Scientist: The target is a bacterial plasmid stabilization protein: MTIIKDVYFMNRLYIILRYIARDKKSASKKFENELNQKIKALIDSPYKYRASYYFESNEYRDLIYHGYTIIYKVQSDKILVLDIFKWQEK

The starting antibody Fv, numbered sequentially along each chain, is: VH: EVQLVESGGGLVQPGRSLKLSCLASGSPISSLAVKWIRQAPGKGLEWVASILANSDTTYYADTVKGRFTISRDNARNTLYLQMTSLRSEDTALYYCAAKKVIDRNPTLAFWGPGTVVTVSS VL: EIVLTQSPTTMAASPGEKVTLNCLASSSVSPITWYQQKSGASPKLWIYGTSKLASGVPNRFSGSGSGTSYSLAISSMEAEDVATYYCLHKDRDYRYTFGAGTKLELK

This is the structural model for those sequences.
Amino acid sequence: MTIIKDVYFMNRLYIILRYIARDKKSASKKFENELNQKIKALIDSPYKYRASYYFESNEYRDLIYHGYTIIYKVQSDKILVLDIFKWQEK
Amino acid sequence: EVQLVESGGGLVQPGRSLKLSCLASGSPISSLAVKWIRQAPGKGLEWVASILANSDTTYYADTVKGRFTISRDNARNTLYLQMTSLRSEDTALYYCAAKKVIDRNPTLAFWGPGTVVTVSS
Amino acid sequence: EIVLTQSPTTMAASPGEKVTLNCLASSSVSPITWYQQKSGASPKLWIYGTSKLASGVPNRFSGSGSGTSYSLAISSMEAEDVATYYCLHKDRDYRYTFGAGTKLELK
Repeated sequence: MTIIKDVYFMNRLYIILRYIARDKKSASKKFENELNQKIKALIDSPYKYRASYYFESNEYRDLIYHGYTIIYKVQSDKILVLDIFKWQEK
Repeated sequence: EVQLVESGGGLVQPGRSLKLSCLASGSPISSLAVKWIRQAPGKGLEWVASILANSDTTYYADTVKGRFTISRDNARNTLYLQMTSLRSEDTALYYCAAKKVIDRNPTLAFWGPGTVVTVSS
Repeated sequence: EIVLTQSPTTMAASPGEKVTLNCLASSSVSPITWYQQKSGASPKLWIYGTSKLASGVPNRFSGSGSGTSYSLAISSMEAEDVATYYCLHKDRDYRYTFGAGTKLELK
């Protein structure tokens, strides 16, 4: 099972990391490293996090990290990391 | 276009059972997040039950928990509501409502016309 | 458990009047969804994500609010706007809580 990060997720993550870095560069790096570790751990526990509030489907999941929501989709052979944002409303 | 059509309503006596159906067309029901919503005569909307897409995970309003069972048959493209131990307060128009799983927003964009359940002696 | 209180219960407005319908939550929620239901018809999704208009909804409608206080506004009342409007909150367990509705009538 492999992890695939969608380009949309990567672009929005970049924006978030730049925002954090304006305040403190070490906090931005810590955020990135810890988030990557949590995403990597999904391989061992794909259904660890709750079914997505937004999709109402068992195959879509919401990983919560420091007030950010990371939406990912579980497939038989891969995990698709689709989006990241600060507020669940979107 | 997703369309939903409910059936199976009728007049029943208290304590009896009734099974509602909701036939989906225009999309596989497996691609929909579907719910039962009811509306008593002259009253507002009340959520009854939810079932997650691609799952057996179900949620119920406290007023129906233990008496009603929501289920889905993907092969028949149909949502069900099995109602047991019916009470007069279950009298309502029962709607099937859905959203497409892939559509993050909006919620519950598709509604059927509803089926009437009357529970009376 | 979240309770949504809609006010007023019934409201009448003349054509061209500005209309505001309120939805008060018992605790902080986000987002709020609005449904329009005309007599004898199924509910229609009207406003979602607190402020986004559903497809086909006239631009005279708007949604706003945050925290516990939300509203649906009509900048200029029209006869076709006669309906009952429901606010809705969806929780993380996909439980839907509707307000009791506001019936909007033509004066």

Colleague: All structures and binding effects here are predictions, and none comes from measurement.

Scientist: The first step makes two replacements in CDR-L3, VL Arg92 to Pro and VL Asp93 to Asn. Both old residues engage target Arg50, through a backbone hydrogen bond and a salt bridge respectively. Where does this variant stand relative to the starting template?

Colleague: Behind it in predicted binding, with no reliable pose. Proline may distort the loop and asparagine removes the charge pairing, but their effects can't be separated.

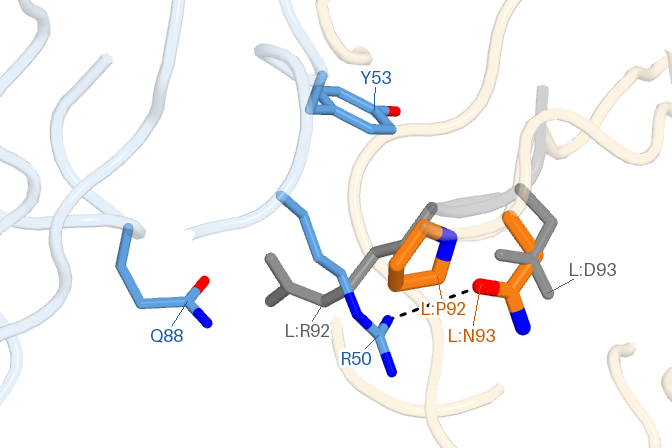
VL Arg92 to Pro and VL Asp93 to Asn near target Arg50, Tyr53 and Gln88, with old side chains gray, new ones orange and target residues blue. Dashes in these pictures mark polar contacts in a single prediction; a bond that most other predictions lack is treated as absent in the text.

Scientist: Next come VH Asn54 to Tyr and VL Ser30 to Asn. The old asparagine grazes target Ser57, Asn58 and Glu59, and the serine grazes target Tyr53 and Glu89. Could these weaken the interaction?

Colleague: Yes, they are predicted to. The binder's placement becomes uncertain, and such faint original contacts don't explain why.

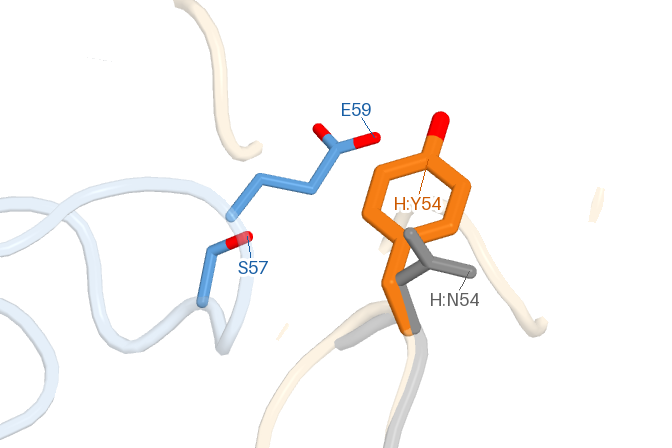
VH Asn54 to Tyr beside target Ser57 and Glu59.

Scientist: VH Ala53 bonds backbone to backbone with target Glu56 and Asn58. VH Arg104 forms a salt bridge with target Asp83 and rests against Tyr54, Phe55 and Lys90. What do VH Ala53 to Lys and VH Arg104 to Ala do to affinity?

Colleague: They lower predicted affinity, and no dependable pose emerges. Alanine can't supply arginine's charge or reach, though the added lysine could also be responsible.

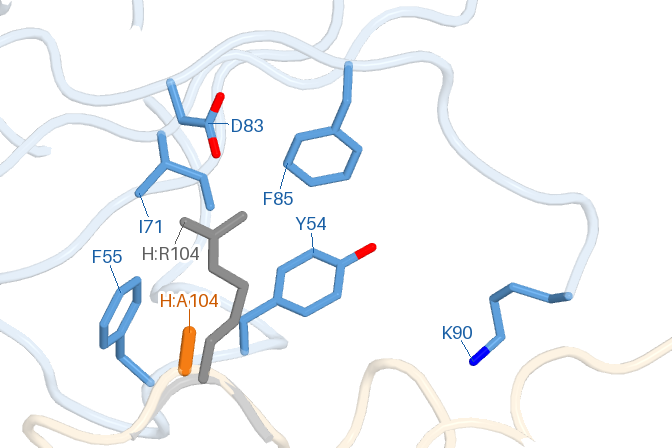
VH Arg104 to Ala among target Tyr54, Phe55, Ile71, Asp83, Phe85 and Lys90.

Scientist: VH Ala53 also lies against target Ser57. Should I prioritize VH Ala53 to Asn?

Colleague: Yes, predicted binding rises, and this becomes the template. Asparagine keeps both backbone bonds and adds a hydrogen bond to target Ser57, while VH Leu52 gains packing against target Ala51, Ser57 and Asn58. A small polar side chain seems to suit this polar loop.

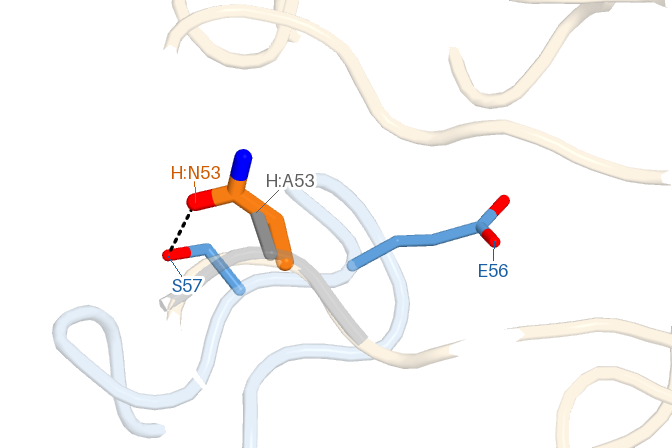
VH Ala53 to Asn beside target Glu56 and Ser57.

Scientist: Quick check on VH Ala33 to Ile with VL Asp93 to Ser. The alanine just brushes target Phe55 and Glu56, and the aspartate pairs with target Arg50. Gain, loss or wash?

Colleague: A predicted loss. Isoleucine packs against target Phe55 and Glu56, but serine finds no lasting contact and VH Leu52 loses its recent gains. The missing salt bridge or the added bulk could be to blame.

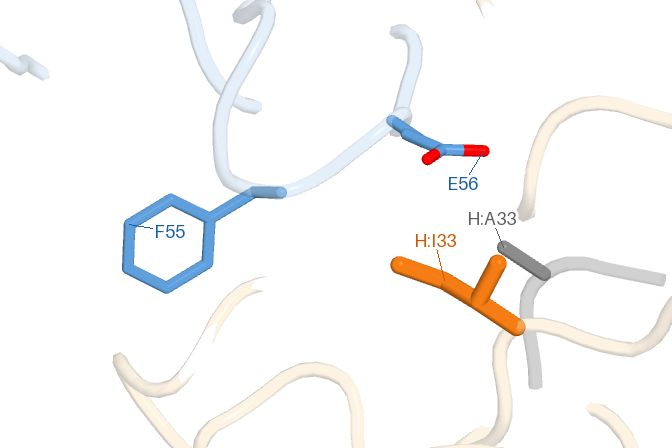
VH Ala33 to Ile beside target Phe55 and Glu56.

Scientist: VH Leu52 touches target Ala51 and Glu56 through Asn58, and VH Lys99 bonds to the backbone of target Tyr54. Where do VH Leu52 to Tyr and VH Lys99 to Tyr leave us?

Colleague: About level in predicted binding, so the template stays. VH Tyr99 bonds to the backbone of target Tyr53 and Tyr54, but VH Tyr52 packs against only Glu56 and Ser57, and VH Asn53 loses its backbone bond to target Asn58. The gains and losses may cancel.

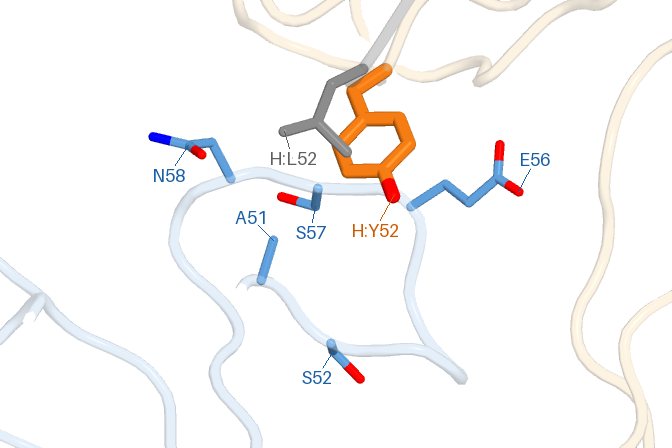
VH Leu52 to Tyr near target Ala51, Ser52, Glu56, Ser57 and Asn58.

Scientist: VL Ser30 now skims target Trp87. Could VL Ser30 to Ile weaken the interaction?

Colleague: Unlikely; predicted binding stays similar, and the template keeps serine. Isoleucine only grazes target Tyr53 and Lys90, so its hydrophobic surface apparently finds little use.

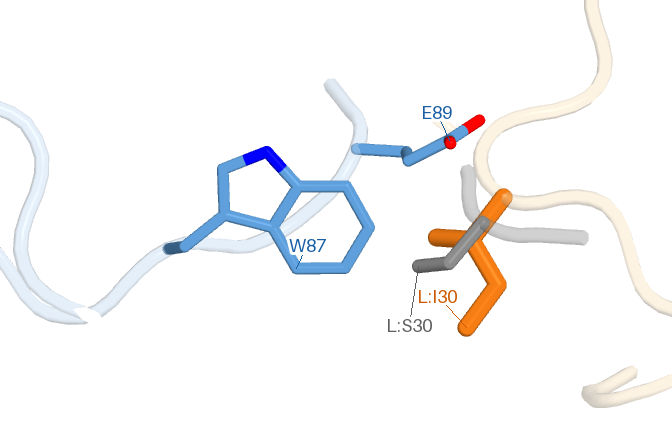
VL Ser30 to Ile near target Trp87 and Glu89.

Scientist: VL Tyr94 bonds to the backbone of target Ala51 and Ser52, and packs against both, plus Tyr53 and Glu56. What does VL Tyr94 to Arg do to affinity?

Colleague: It lowers it in the prediction. Arginine retains the bond to target Ala51 and the packing against Tyr53, but brings positive charge near target Arg50, which loses its salt bridge with VL Asp93. Repulsion is a plausible cause.

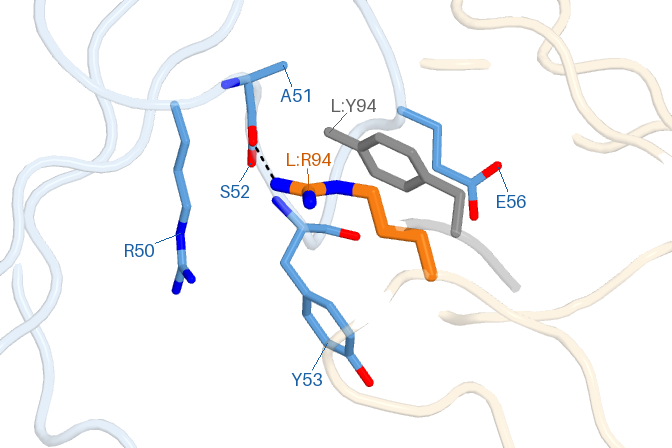
VL Tyr94 to Arg near target Arg50, Ala51, Ser52, Tyr53 and Glu56.

Scientist: VH Lys35 forms a salt bridge with target Glu56. VH Arg104 forms one with target Asp83 and lies against Tyr54, Phe55 and Phe85. Should I prioritize VH Lys35 to Asn with VH Arg104 to Lys?

Colleague: No, predicted binding falls sharply, with no trustworthy pose. Asparagine is short and neutral, while lysine keeps the charge but lacks arginine's flat group for lying against rings. Both anchors may suffer.

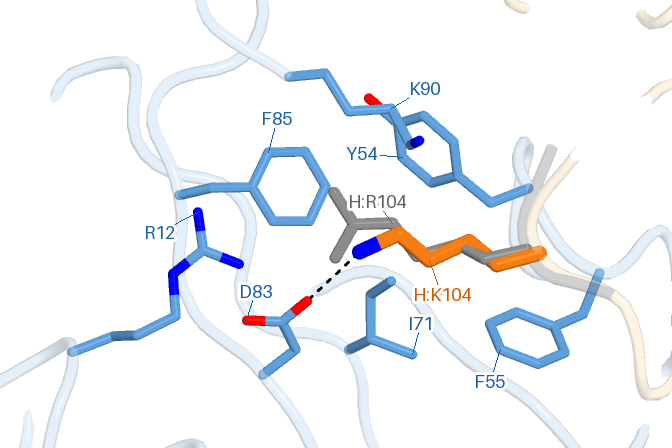
VH Arg104 to Lys among target Arg12, Tyr54, Phe55, Ile71, Asp83, Phe85 and Lys90.

Scientist: Now take VH Val101 to Leu with VH Arg104 to Asn. The valine sits against target Ser57 and Tyr60, and the arginine has those same contacts with Asp83 and the rings. Gain, loss or wash?

Colleague: A large predicted loss, again without a settled pose. Every variant lacking VH Arg104 has fared worse, which suggests it matters, although each carries a second replacement.

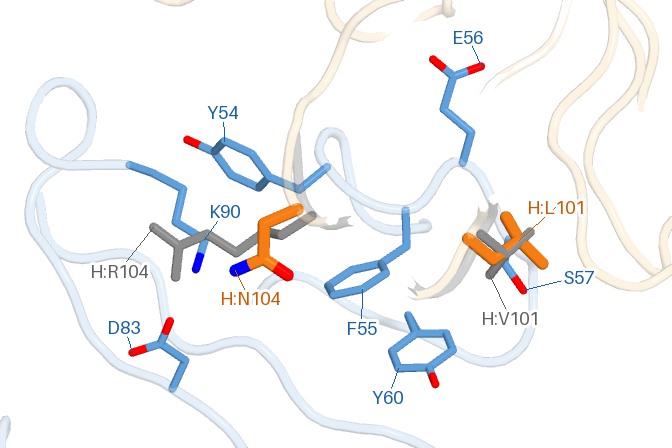
VH Arg104 to Asn and VH Val101 to Leu near target Tyr54, Phe55, Glu56, Ser57, Tyr60, Asp83 and Lys90.

Scientist: VL Tyr94 still has its hydrogen bonds to the backbone of target Ala51 and Ser52. Where does VL Tyr94 to Leu stand?

Colleague: Ahead in predicted binding, making it the new template. Leucine gives up those bonds but still packs against target Tyr53 and Glu56. VH Asn53 now bonds to target Glu59 while losing its backbone bond to Glu56, and VH Lys99 bonds to the backbone of target Phe55. A smaller, uncharged side chain may let the loops settle more favorably.

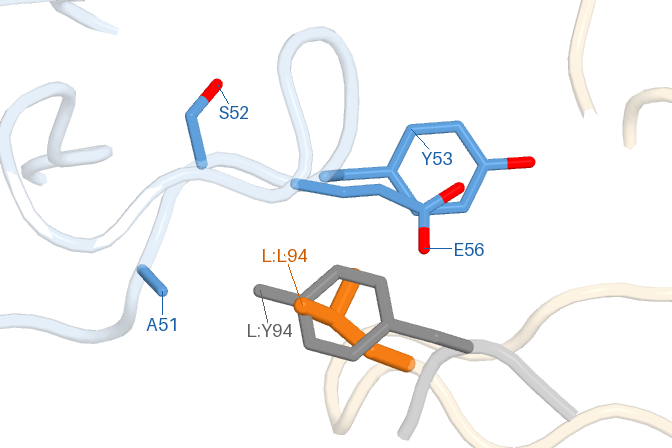
VL Tyr94 to Leu near target Ala51, Ser52, Tyr53 and Glu56.

Scientist: VL Tyr96 lies against target Glu56 and hydrogen-bonds to it. Could VL Tyr96 to Trp weaken the interaction?

Colleague: Yes, that is the prediction. Tryptophan hardly reaches target Glu56, and the new bonds to target Glu59 and Phe55 disappear. Tyrosine's hydroxyl is probably well placed for the carboxylate.

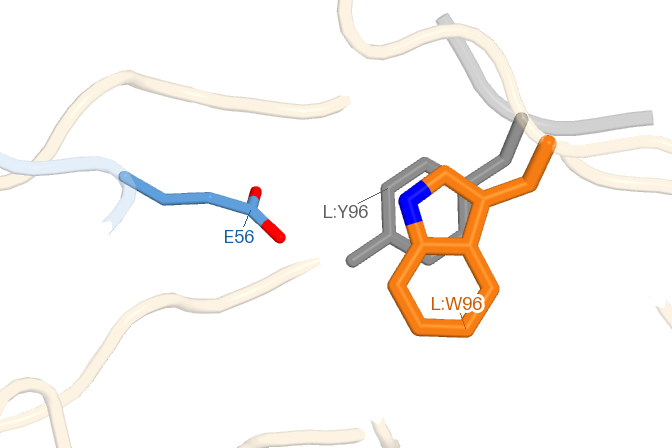
VL Tyr96 to Trp beside target Glu56.

Scientist: VH Ser55 touches target Asn58. VL Arg92 rests on target Trp87, close to the like-charged Arg50. What do VH Ser55 to Leu and VL Arg92 to Trp do to affinity?

Colleague: They lower predicted affinity. Leucine still touches target Asn58, and tryptophan packs against target Tyr53 and Tyr54 instead of Trp87. CDR-H2 loses hydrogen bonds to target Asn58 and Glu59 but gains another to Asn58, so the cause is unclear.

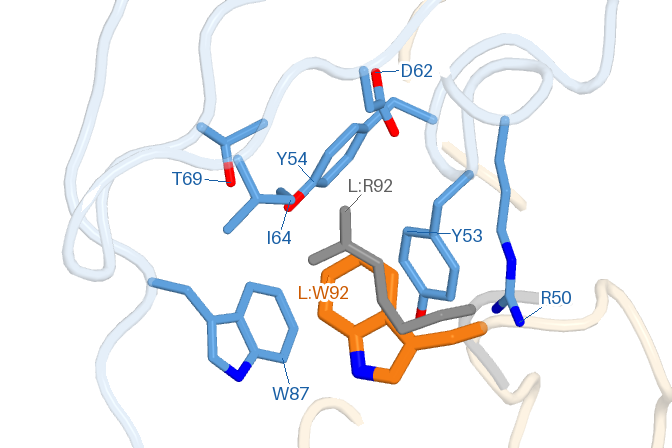
VL Arg92 to Trp near target Arg50, Tyr53, Tyr54, Asp62, Ile64, Thr69 and Trp87.

Scientist: VH Asn53 currently bonds to target Ser57, Glu59 and the backbone of Asn58. Should I prioritize the reversion, VH Asn53 to Ala?

Colleague: No, predicted binding falls. Alanine restores the original backbone bonds to target Glu56 and Asn58 but offers no side-chain hydrogen bonds. Asparagine is thus favored with either tyrosine or leucine at VL position 94, probably for its amide.

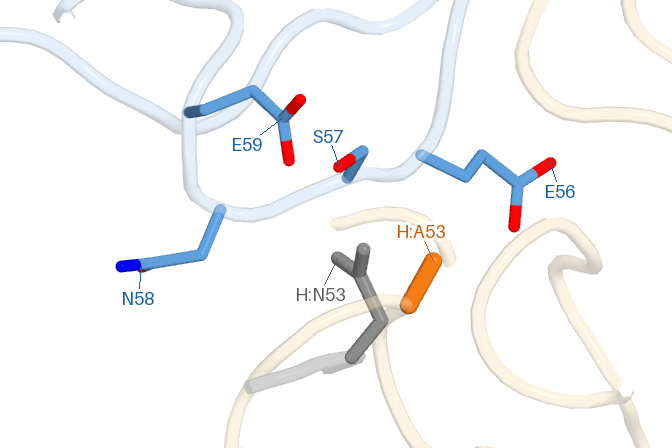
VH Asn53 to Ala beside target Glu56, Ser57, Asn58 and Glu59.

Scientist: VL Lys90 packs against and bonds to target Tyr53, and forms a salt bridge with Glu56. Is VL Lys90 to Val a gain, loss or wash?

Colleague: A predicted loss. Valine keeps its packing and its own backbone's bond to target Tyr53, but loses the other hydrogen bond and the salt bridge. The position seems to need lysine's length and charge.

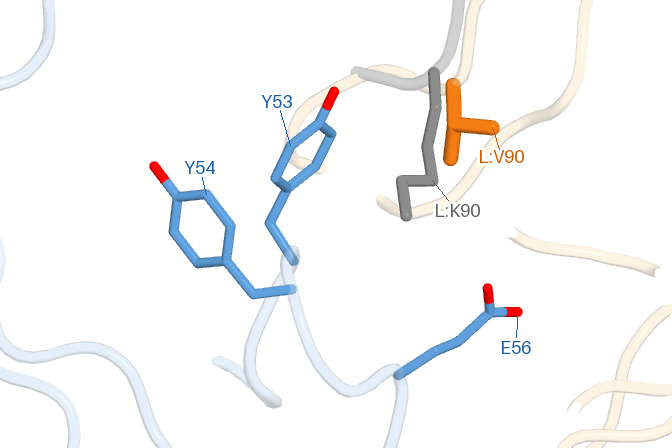
VL Lys90 to Val near target Tyr53, Tyr54 and Glu56.

Scientist: VH Asn54 bonds to target Glu59, and VL Pro31 leans on target Tyr53. Where does the variant with VH Asn54 to Gly and VL Pro31 to Asp stand?

Colleague: Ahead in predicted binding, so both enter the template. Glycine only brushes target Asn58 and Glu59, and aspartate only brushes Tyr53, so direct contacts don't explain it. VH Leu52 and Asn53 regain packing against target Ser57, perhaps because glycine lets their loop turn more easily, but neither replacement is isolated.

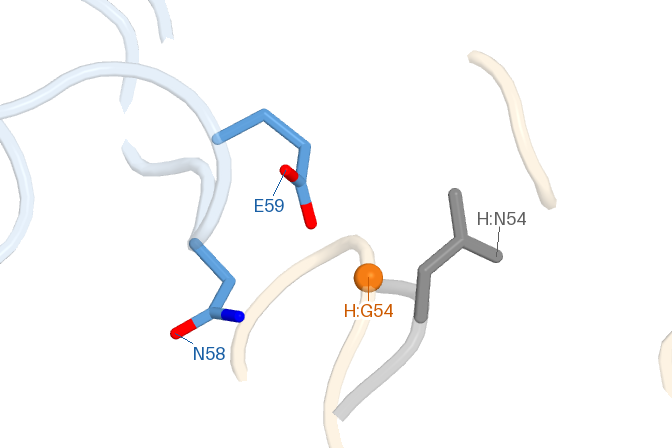
VH Asn54 to Gly near target Asn58 and Glu59.

Scientist: VH Pro106 has no persistent target contact, and VL Ser30 now rests against target Trp87. Could VH Pro106 to Val with VL Ser30 to His weaken the interaction?

Colleague: Unlikely; they are predicted to strengthen it, and both are carried forward. Histidine packs against target Tyr53, Trp87 and Gln88, and bonds to Tyr54 and the backbone of Gln88. A polar ring can do both jobs, unlike the isoleucine tried earlier. Valine makes no lasting contact, though it could help by reshaping CDR-H3.

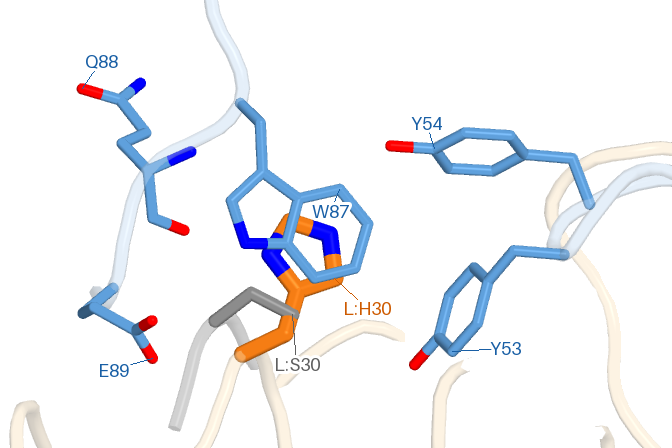
VL Ser30 to His among target Tyr53, Tyr54, Trp87, Gln88 and Glu89.

Scientist: VL Arg92 now packs against target Ile64, Trp87 and the like-charged Arg50. What does VL Arg92 to Tyr do to affinity?

Colleague: Nothing meaningful; predicted affinity holds steady, and the template keeps arginine. Tyrosine packs against only target Tyr53, so relief from repulsion may be offset by lost packing.

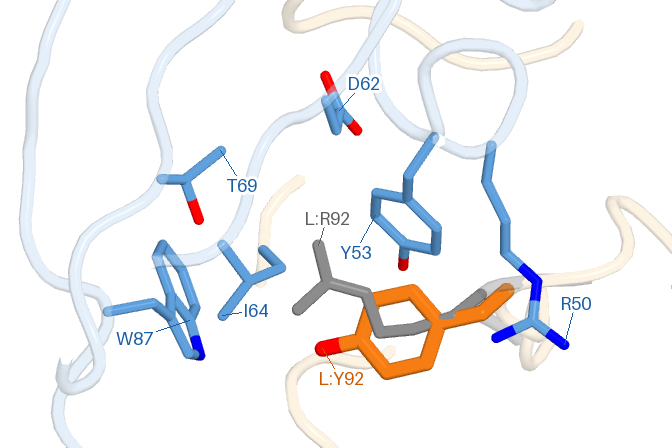
VL Arg92 to Tyr near target Arg50, Tyr53, Asp62, Ile64, Thr69 and Trp87.

Scientist: Which design comes out best overall?

Colleague: The current template, with VH Asn53, Gly54 and Val106 and VL His30, Asp31 and Leu94. Its predicted binding is far better than the start's, and its interface is modelled with confidence: VH: EVQLVESGGGLVQPGRSLKLSCLASGSPISSLAVKWIRQAPGKGLEWVASILNGSDTTYYADTVKGRFTISRDNARNTLYLQMTSLRSEDTALYYCAAKKVIDRNVTLAFWGPGTVVTVSS VL: EIVLTQSPTTMAASPGEKVTLNCLASSSVHDITWYQQKSGASPKLWIYGTSKLASGVPNRFSGSGSGTSYSLAISSMEAEDVATYYCLHKDRDLRYTFGAGTKLELK

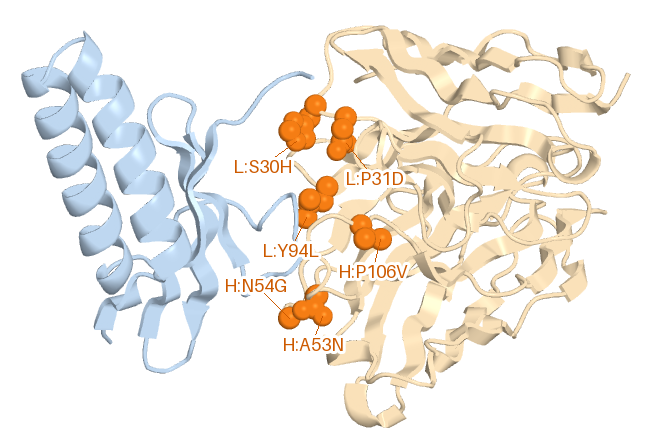
The final complex, with the target pale blue, the binder pale orange and side chains that differ from the start as orange spheres.

Scientist: What does this target want from a binder?

Colleague: The predictions favor a close grip on its loop from Arg50 to Asn58. Target Glu56 is central, taking positive charges from VH Lys35 and VL Lys90 and a hydroxyl from VL Tyr96. Target Ser57 and Asn58 suit a small amide at VH position 53, with packing from VH Leu52 and Val101 nearby. Target Tyr53 suits an uncharged leucine at VL position 94, and bonds to VL Asp31 in the final model.

With less certainty, because the replacements come in pairs, they favor VH Arg104 for target Asp83 and Phe55, a polar ring at VL position 30 for target Tyr54, Trp87 and Gln88, and glycine at VH position 54.

They argue against removing partners of target Glu56, replacing VH Arg104, or putting arginine at VL position 94 near target Arg50. Bulk alone offers little, as none of the variants that introduce tyrosine or tryptophan improves predicted binding.